Interviewer: The target is a type II toxin-antitoxin system RelE/ParE family toxin from Eggerthellaceae.

Target sequence: MLAPLYRPRAAYDLESIVIYLGEVQKVPKSARKVYDSIVEAIDHLCKTPELGRPFADERLSHQGYRSWLVSPYRIFYSFNSENLIVWRIIHTRQDIDDFAFIDIDD

Starting nanobody, numbered sequentially along the chain: EVQLVESGGGLVQPGGSLRLSCAASGFFLDMFSMSWVRQAPGKGLEWIGRIWITGQIDYNPSLKSLVTISRDNSKNTLYLQMNSLRAEDTATYYCARVLGRRNRYDYWGQGTTVTVSS

Predicted starting complex, target first:
């Protein structure tokens, strides 16, 4: 069973989703449901990390990415022997490019 | 309405331990990143640590051996455990809800004062 490791940008993605739904759109019950669904999905992937769909794009400098849908969001992750590494949690309508997996240090 | 209320401060002897509490209302604590910050008399703000929305915790490297941040989601409460307290730990301690970057907070508590003195 892998341990989840959120990259800083993935943590910001999740915060942004929660703030948008709960505070901007004034739908806090939806914010809670989306948050719970994403966390539950990540826990599920930690148990069976190969469930996600392989994701490869020639523009990406790294290999081994996978994606998992928690509609309307998609979790982008990779894993090693110890961790499930969460790179991004983004809306399915957003484009992915080389900068999608660049960490934001703050 | 968002509200943060710190408690657990008081007078403590050097070498002692203290657990501070931050009771949150008006939002779910586990869905936000939170920080502990302190201000010694006549000094600026000092960041103690941050618990991320993910549950991951970052500490001020100079304090990491002395403090532990935790939360109890069933009580919607954030905690700061402090050990081996020294006179320089005398300060007002605040919890704050993080808005994006580490140094931006949209809601603050009123603070709880810790005095370390023999």
């Amino acid at each position: 069973m892998l341990a989840p490791l959120y990259r800083p940008r993935a943590a910001y993605d999740l915060e942004s989703i929660v703030i948008y739904l709960g505070e901007v759109q004034k739908v806090p019950k939806s914010a809670r449901k989306v948050y719970d669904s994403i966390v539950e999905a990540i826990d599920h992937l930690c148990k069976t990390p190969e469930l996600g769909r392989p994701f490869a794009d020639e523009r990406l400098s790294h290999q081994g990415y996978r994606s998992w849908l928690v509609s309307p969001y998609r979790i982008f992750y990779s894993f090693n022997s110890e961790n499930l590494i969460v790179w991004r949690i983004i809306h399915t309508r957003q484009d992915i490019d080389d900068f999608a997996f660049i960490d934001i240090d703050d | 309405e968002v509200q943060l209320v710190e408690s657990g401060g008081g007078l403590v002897q050097p070498g002692g331990s203290l657990r501070l509490s931050c009771a949150a209302s008006g939002f779910f604590l586990d869905m936000f990143s939170m920080s502990w910050v302190r201000q010694a008399p006549g000094k600026g703000l000092e960041w103690i640590g941050r618990i991320w929305i993910t549950g991951q915790i970052d500490y001020n490297p100079s304090l990491k051996s002395l403090v532990t941040i935790s939360r109890d989601n069933s009580k919607n409460t954030l905690y700061l455990q402090m050990n081996s307290l020294r006179a320089e730990d005398t300060a007002t301690y605040y919890c704050a809800r993080v808005l994006g970057r580490r140094n931006r907070y949209d809601y603050w508590g009123q603070g709880t004062t810790v005095t370390v003195s023999s």

Designer: All structures and outcomes here are computed predictions, with no lab measurement behind them.

Interviewer: What does M31Q do in the nanobody's CDR1?

Designer: It is predicted to be deleterious. Methionine lies against the target's helical residues V18, A31, R32 and Y35, whereas the glutamine design cannot be placed reliably. A polar amide probably suits this largely nonpolar patch poorly.

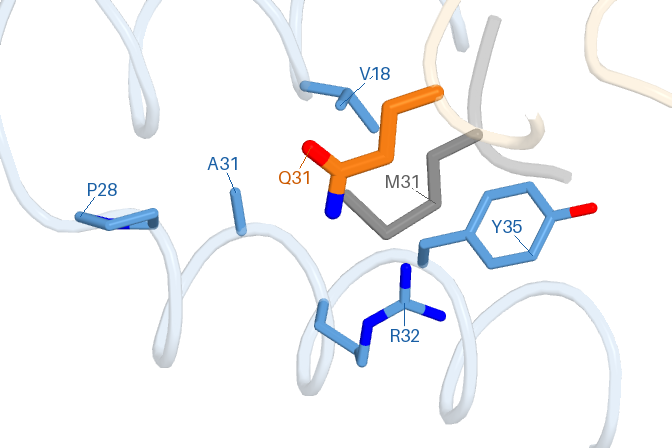
M31Q with the old side chain in gray, the new one in orange, and target V18, P28, A31, R32 and Y35 in blue. Each close-up shows one of several predicted models, with close polar atoms joined by dashes; the discussion ignores those that don't recur across predictions.

Interviewer: What about G100R in CDR3?

Designer: Computed binding is about the same. Glycine grazes target Y12 and E15, and arginine only brushes those and I19, forming no salt bridge with the glutamate. The starting design remains the parent.

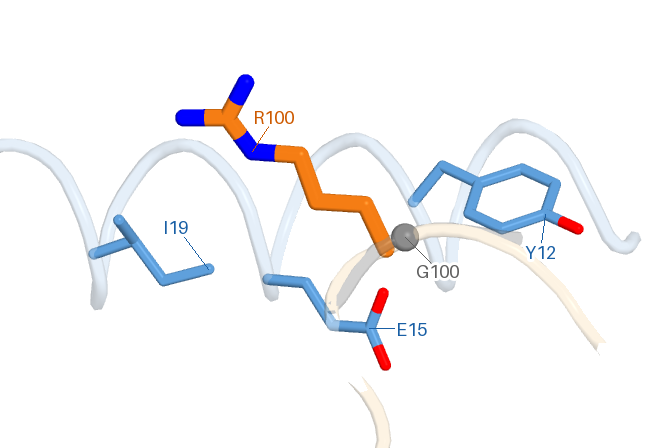
G100R with target Y12, E15 and I19.

Interviewer: And T54V in CDR2?

Designer: It is predicted to be neutral and is not kept. Threonine rests against target Y6 and A11. Valine retains only Y6, and binder D30 loses its backbone hydrogen bond to target Y35. Valine's similar branched shape may be why it is tolerated.

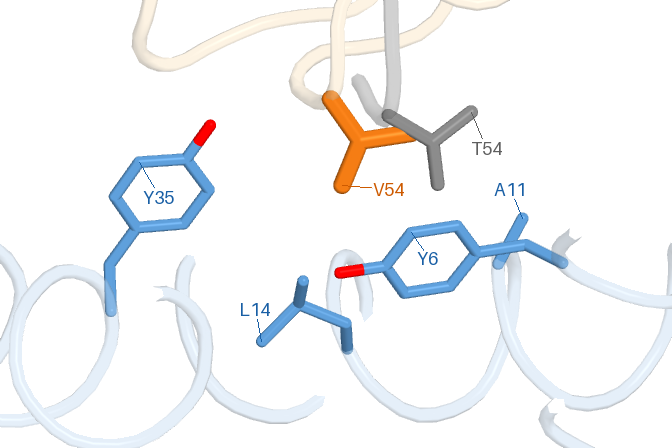
T54V with target Y6, A11, L14 and Y35.

Interviewer: How does T54P compare with the parent?

Designer: It is predicted to bind worse. Threonine's contacts with target Y6 and A11 give way to an uncertain binding mode. Proline restricts the backbone and removes its amide hydrogen, which may distort the loop.

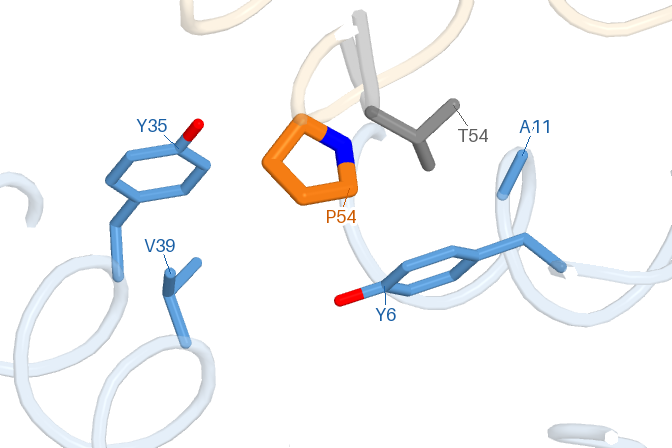
T54P with target Y6, A11, Y35 and V39.

Interviewer: What happens next door, with I53V?

Designer: Computed binding holds steady, so isoleucine stays. Both residues touch target L14, E15 and Y35 and make a backbone hydrogen bond to Y35. Valine is one carbon smaller but apparently covers much the same surface.

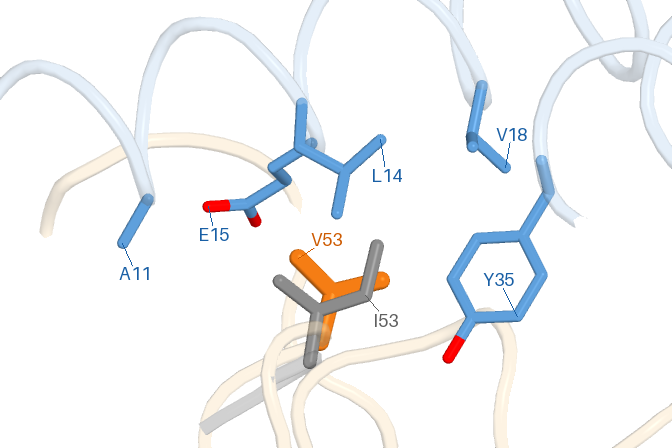
I53V with target A11, L14, E15, V18 and Y35.

Interviewer: Back in CDR1, how does M31L fare?

Designer: It is predicted to be beneficial and becomes the parent. Leucine keeps methionine's contacts with target V18, R32 and Y35, though not A31, so the contacts alone do not explain the gain. Perhaps leucine supplies the nonpolar surface that glutamine lacks while having less flexibility to lose than methionine.

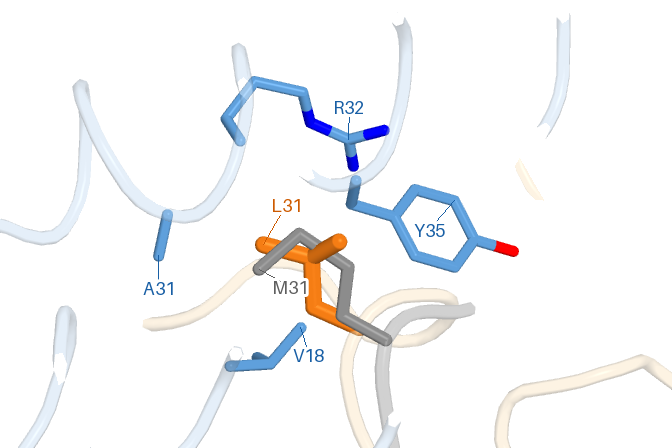
M31L with target V18, A31, R32 and Y35.

Interviewer: What does Q56I in CDR2 do to that parent?

Designer: Computed binding goes down. Glutamine leans on Y6, in a target strand, and hydrogen bonds to its backbone. With isoleucine, no dependable arrangement emerges, plausibly because a hydrocarbon side chain cannot make that bond.

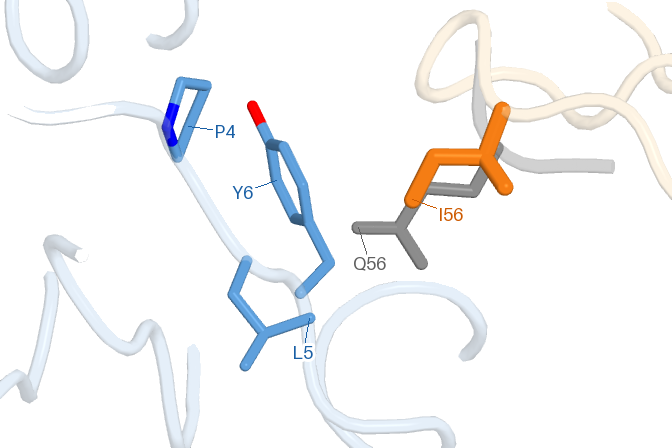
Q56I with target P4, L5 and Y6.

Interviewer: And Q56R?

Designer: That is expected to be a much weaker binder, and its placement is also uncertain. Arginine can donate hydrogen bonds, but it is longer and charged. Glutamine's link to the target Y6 backbone seems to depend on size and geometry as well as polarity.

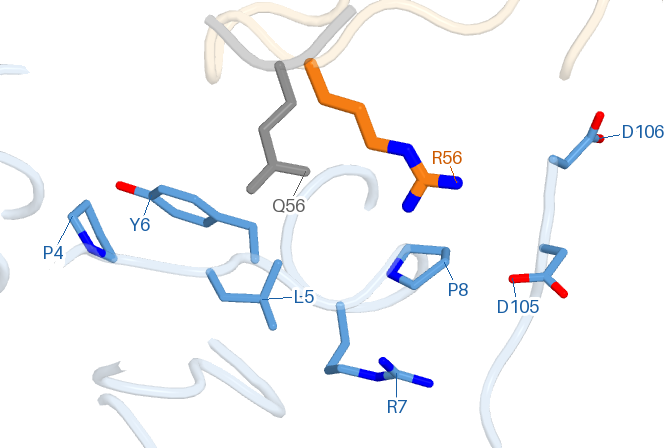
Q56R with nearby target residues, including L5, Y6, R7 and D106.

Interviewer: What is the effect of F32N in CDR1?

Designer: It is predicted to be deleterious. In the parent, phenylalanine sits against target E23, while asparagine makes no lasting contact with the target. The small amide probably cannot replace the ring's reach and broad surface.

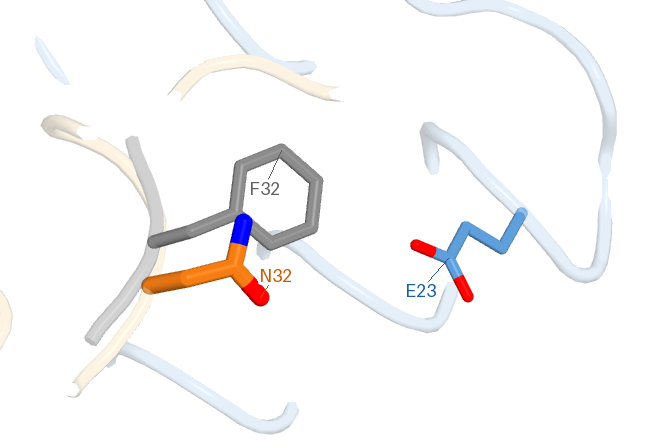
F32N with target E23.

Interviewer: How about I53L in CDR2?

Designer: It is predicted to bind far better, making M31L/I53L the parent. In this background, both side chains meet target L14, E15, V18 and Y35, and the backbone hydrogen bond to Y35 persists. Elsewhere, binder L99 gains contact with target I19. Isoleucine and valine both branch next to the backbone, so leucine's more distant branch may fit these helices more comfortably.

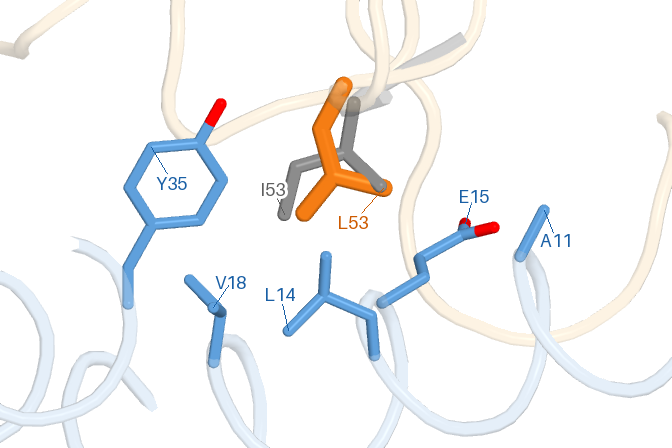
I53L with target A11, L14, E15, V18 and Y35.

Interviewer: What comes of S33P in CDR1?

Designer: Computed binding drops sharply. Serine only skims target E15, yet the proline design has no trustworthy position on the target. With so little direct contact to lose, the likelier cause is a disturbed backbone beside binder L31 and F32.

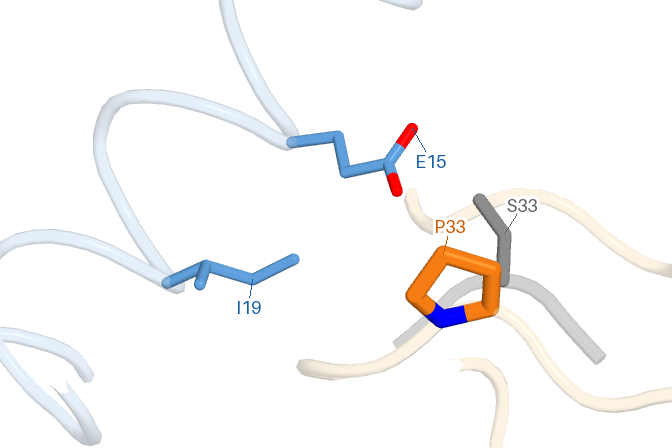
S33P with target E15 and I19.

Interviewer: And R101L in CDR3?

Designer: It is predicted to bind far worse. Leucine settles against target Y12, which arginine hardly reaches, but binder W52 loses its own contact with Y12, and binder L99 loses target I19. The local gain appears to come at the expense of neighboring contacts.

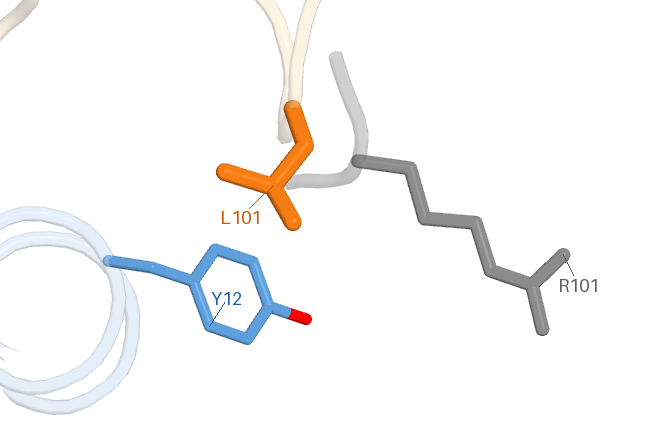
R101L with target Y12.

Interviewer: What does G100L do in the same loop?

Designer: Computed binding goes up greatly, and the parent is now M31L/I53L/G100L. Glycine has only glancing contact with target Y12, E15 and I19. Leucine nestles against A11, Y12 and E15 and makes a backbone hydrogen bond to E15. Since arginine was neutral here in an earlier parent, nonpolar shape probably matters more than bulk alone.

The wider interface shifts too. Binder F28 picks up target P28, and binder F32 picks up target V18. Against that, binder R50 loses its salt bridge to target E15, binder W52 and L53 lose side-chain contact with target Y12 and Y35 respectively, and binder D30 approaches the like-charged target D36.

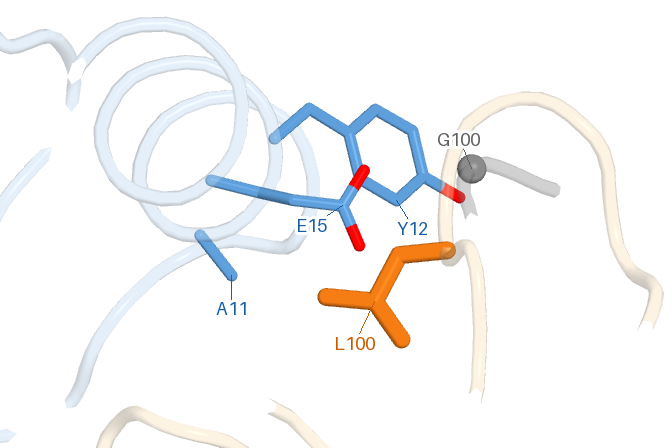
G100L, with the old binder laid onto the new pose, beside target A11, Y12 and E15.

Interviewer: How does T54N in CDR2 turn out?

Designer: It is predicted to be strongly deleterious. Asparagine keeps threonine's contact with target Y6 but not A11. Binder W52 also loses target A11 and binder F32 loses target E23, although binder D30 is no longer close to target D36. Valine gave up A11 without a penalty in an earlier parent, so the branched shape it shares with threonine may be what counts.

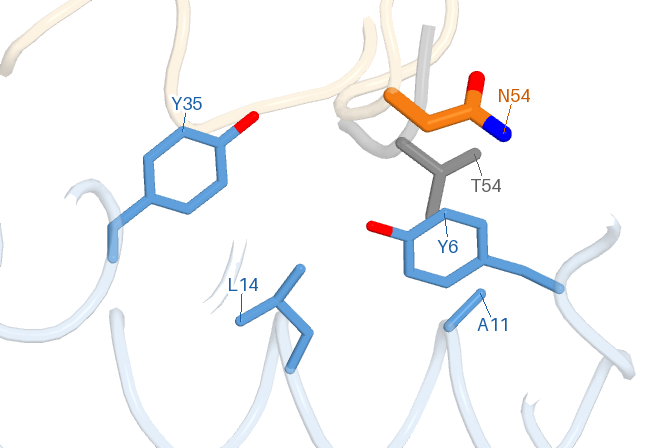
T54N with target Y6, A11, L14 and Y35.

Interviewer: What about N103G in CDR3?

Designer: This design is expected to be a far weaker binder, though neither residue touches the target consistently. Binder L53 gains target V18 and Y35, binder L100 gains target S16, and binder D30 parts from target D36. Meanwhile, binder F28 and L31 lose target P28 and A31 respectively. These mixed changes do not explain the drop, but glycine may make the loop too flexible.

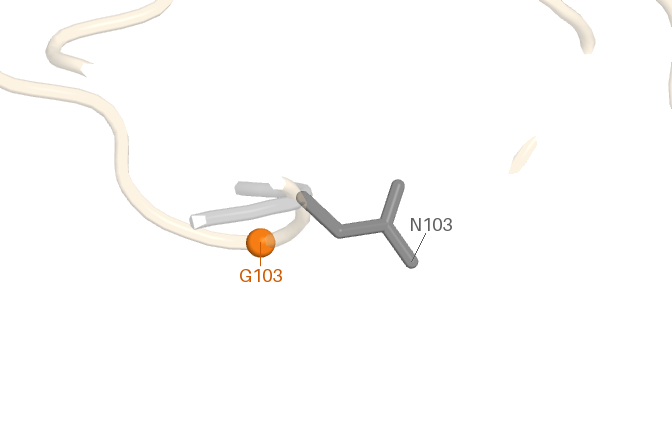
N103G, with no target residue close enough to be drawn.

Interviewer: And L99H, also in CDR3?

Designer: It is predicted to be neutral. In this parent, leucine only lightly touches target E15 and I19. Histidine makes fuller contact with I19, but that brings no clear advantage and the mutation is not kept.

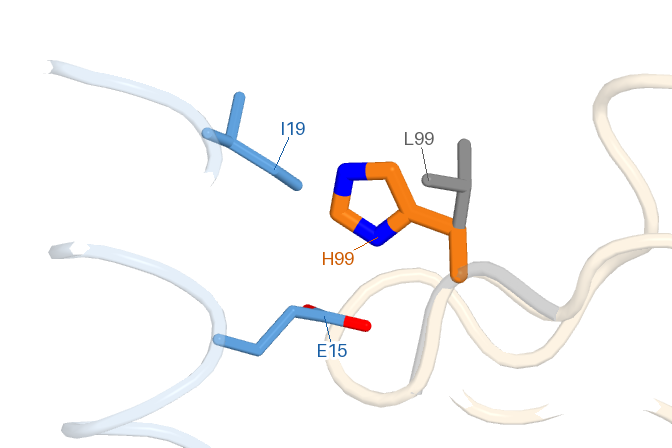
L99H with target E15 and I19.

Interviewer: Which design ranks highest overall?

Designer: M31L/I53L/G100L, which has a confidently modelled interface and is predicted to bind far better than the start.

Its sequence: EVQLVESGGGLVQPGGSLRLSCAASGFFLDLFSMSWVRQAPGKGLEWIGRIWLTGQIDYNPSLKSLVTISRDNSKNTLYLQMNSLRAEDTATYYCARVLLRRNRYDYWGQGTTVTVSS

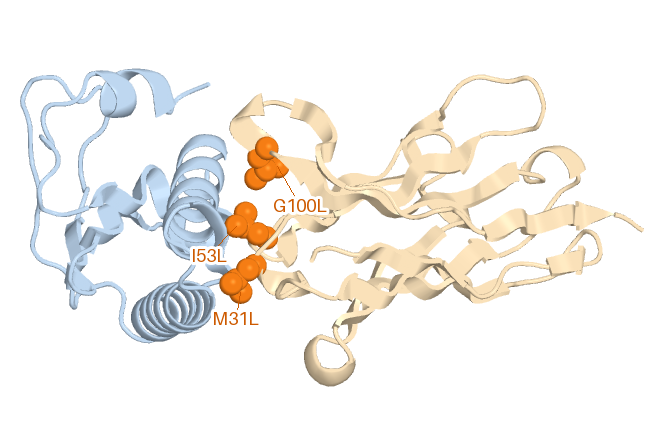
The whole final complex, with the target in pale blue, the binder in pale orange and the side chains of M31L/I53L/G100L as orange spheres.

Interviewer: What does this target want from a binder?

Designer: The predictions favor leucine in each binding loop, set against the target's helices. Binder L31 covers target V18, A31, R32 and Y35; binder L53 covers target A11, L14 and E15; and binder L100 covers target A11, Y12 and E15.

Around these, they favor keeping the binder's large F32, a small branched residue at 54, and Q56 for its hydrogen bond to the target Y6 backbone. They also favor N103 and R101, the latter hydrogen bonding to target E15 and S16 in the final model. Binder D30 and R97 form salt bridges with target R32 and E23 respectively, though no mutation tests them.

The predictions disfavor polar amides at binder positions 31, 32 and 54, proline at 33 or 54, isoleucine or arginine at 56, and glycine at 103. They also count against leucine at 101, where a new nonpolar contact comes with losses elsewhere in the interface.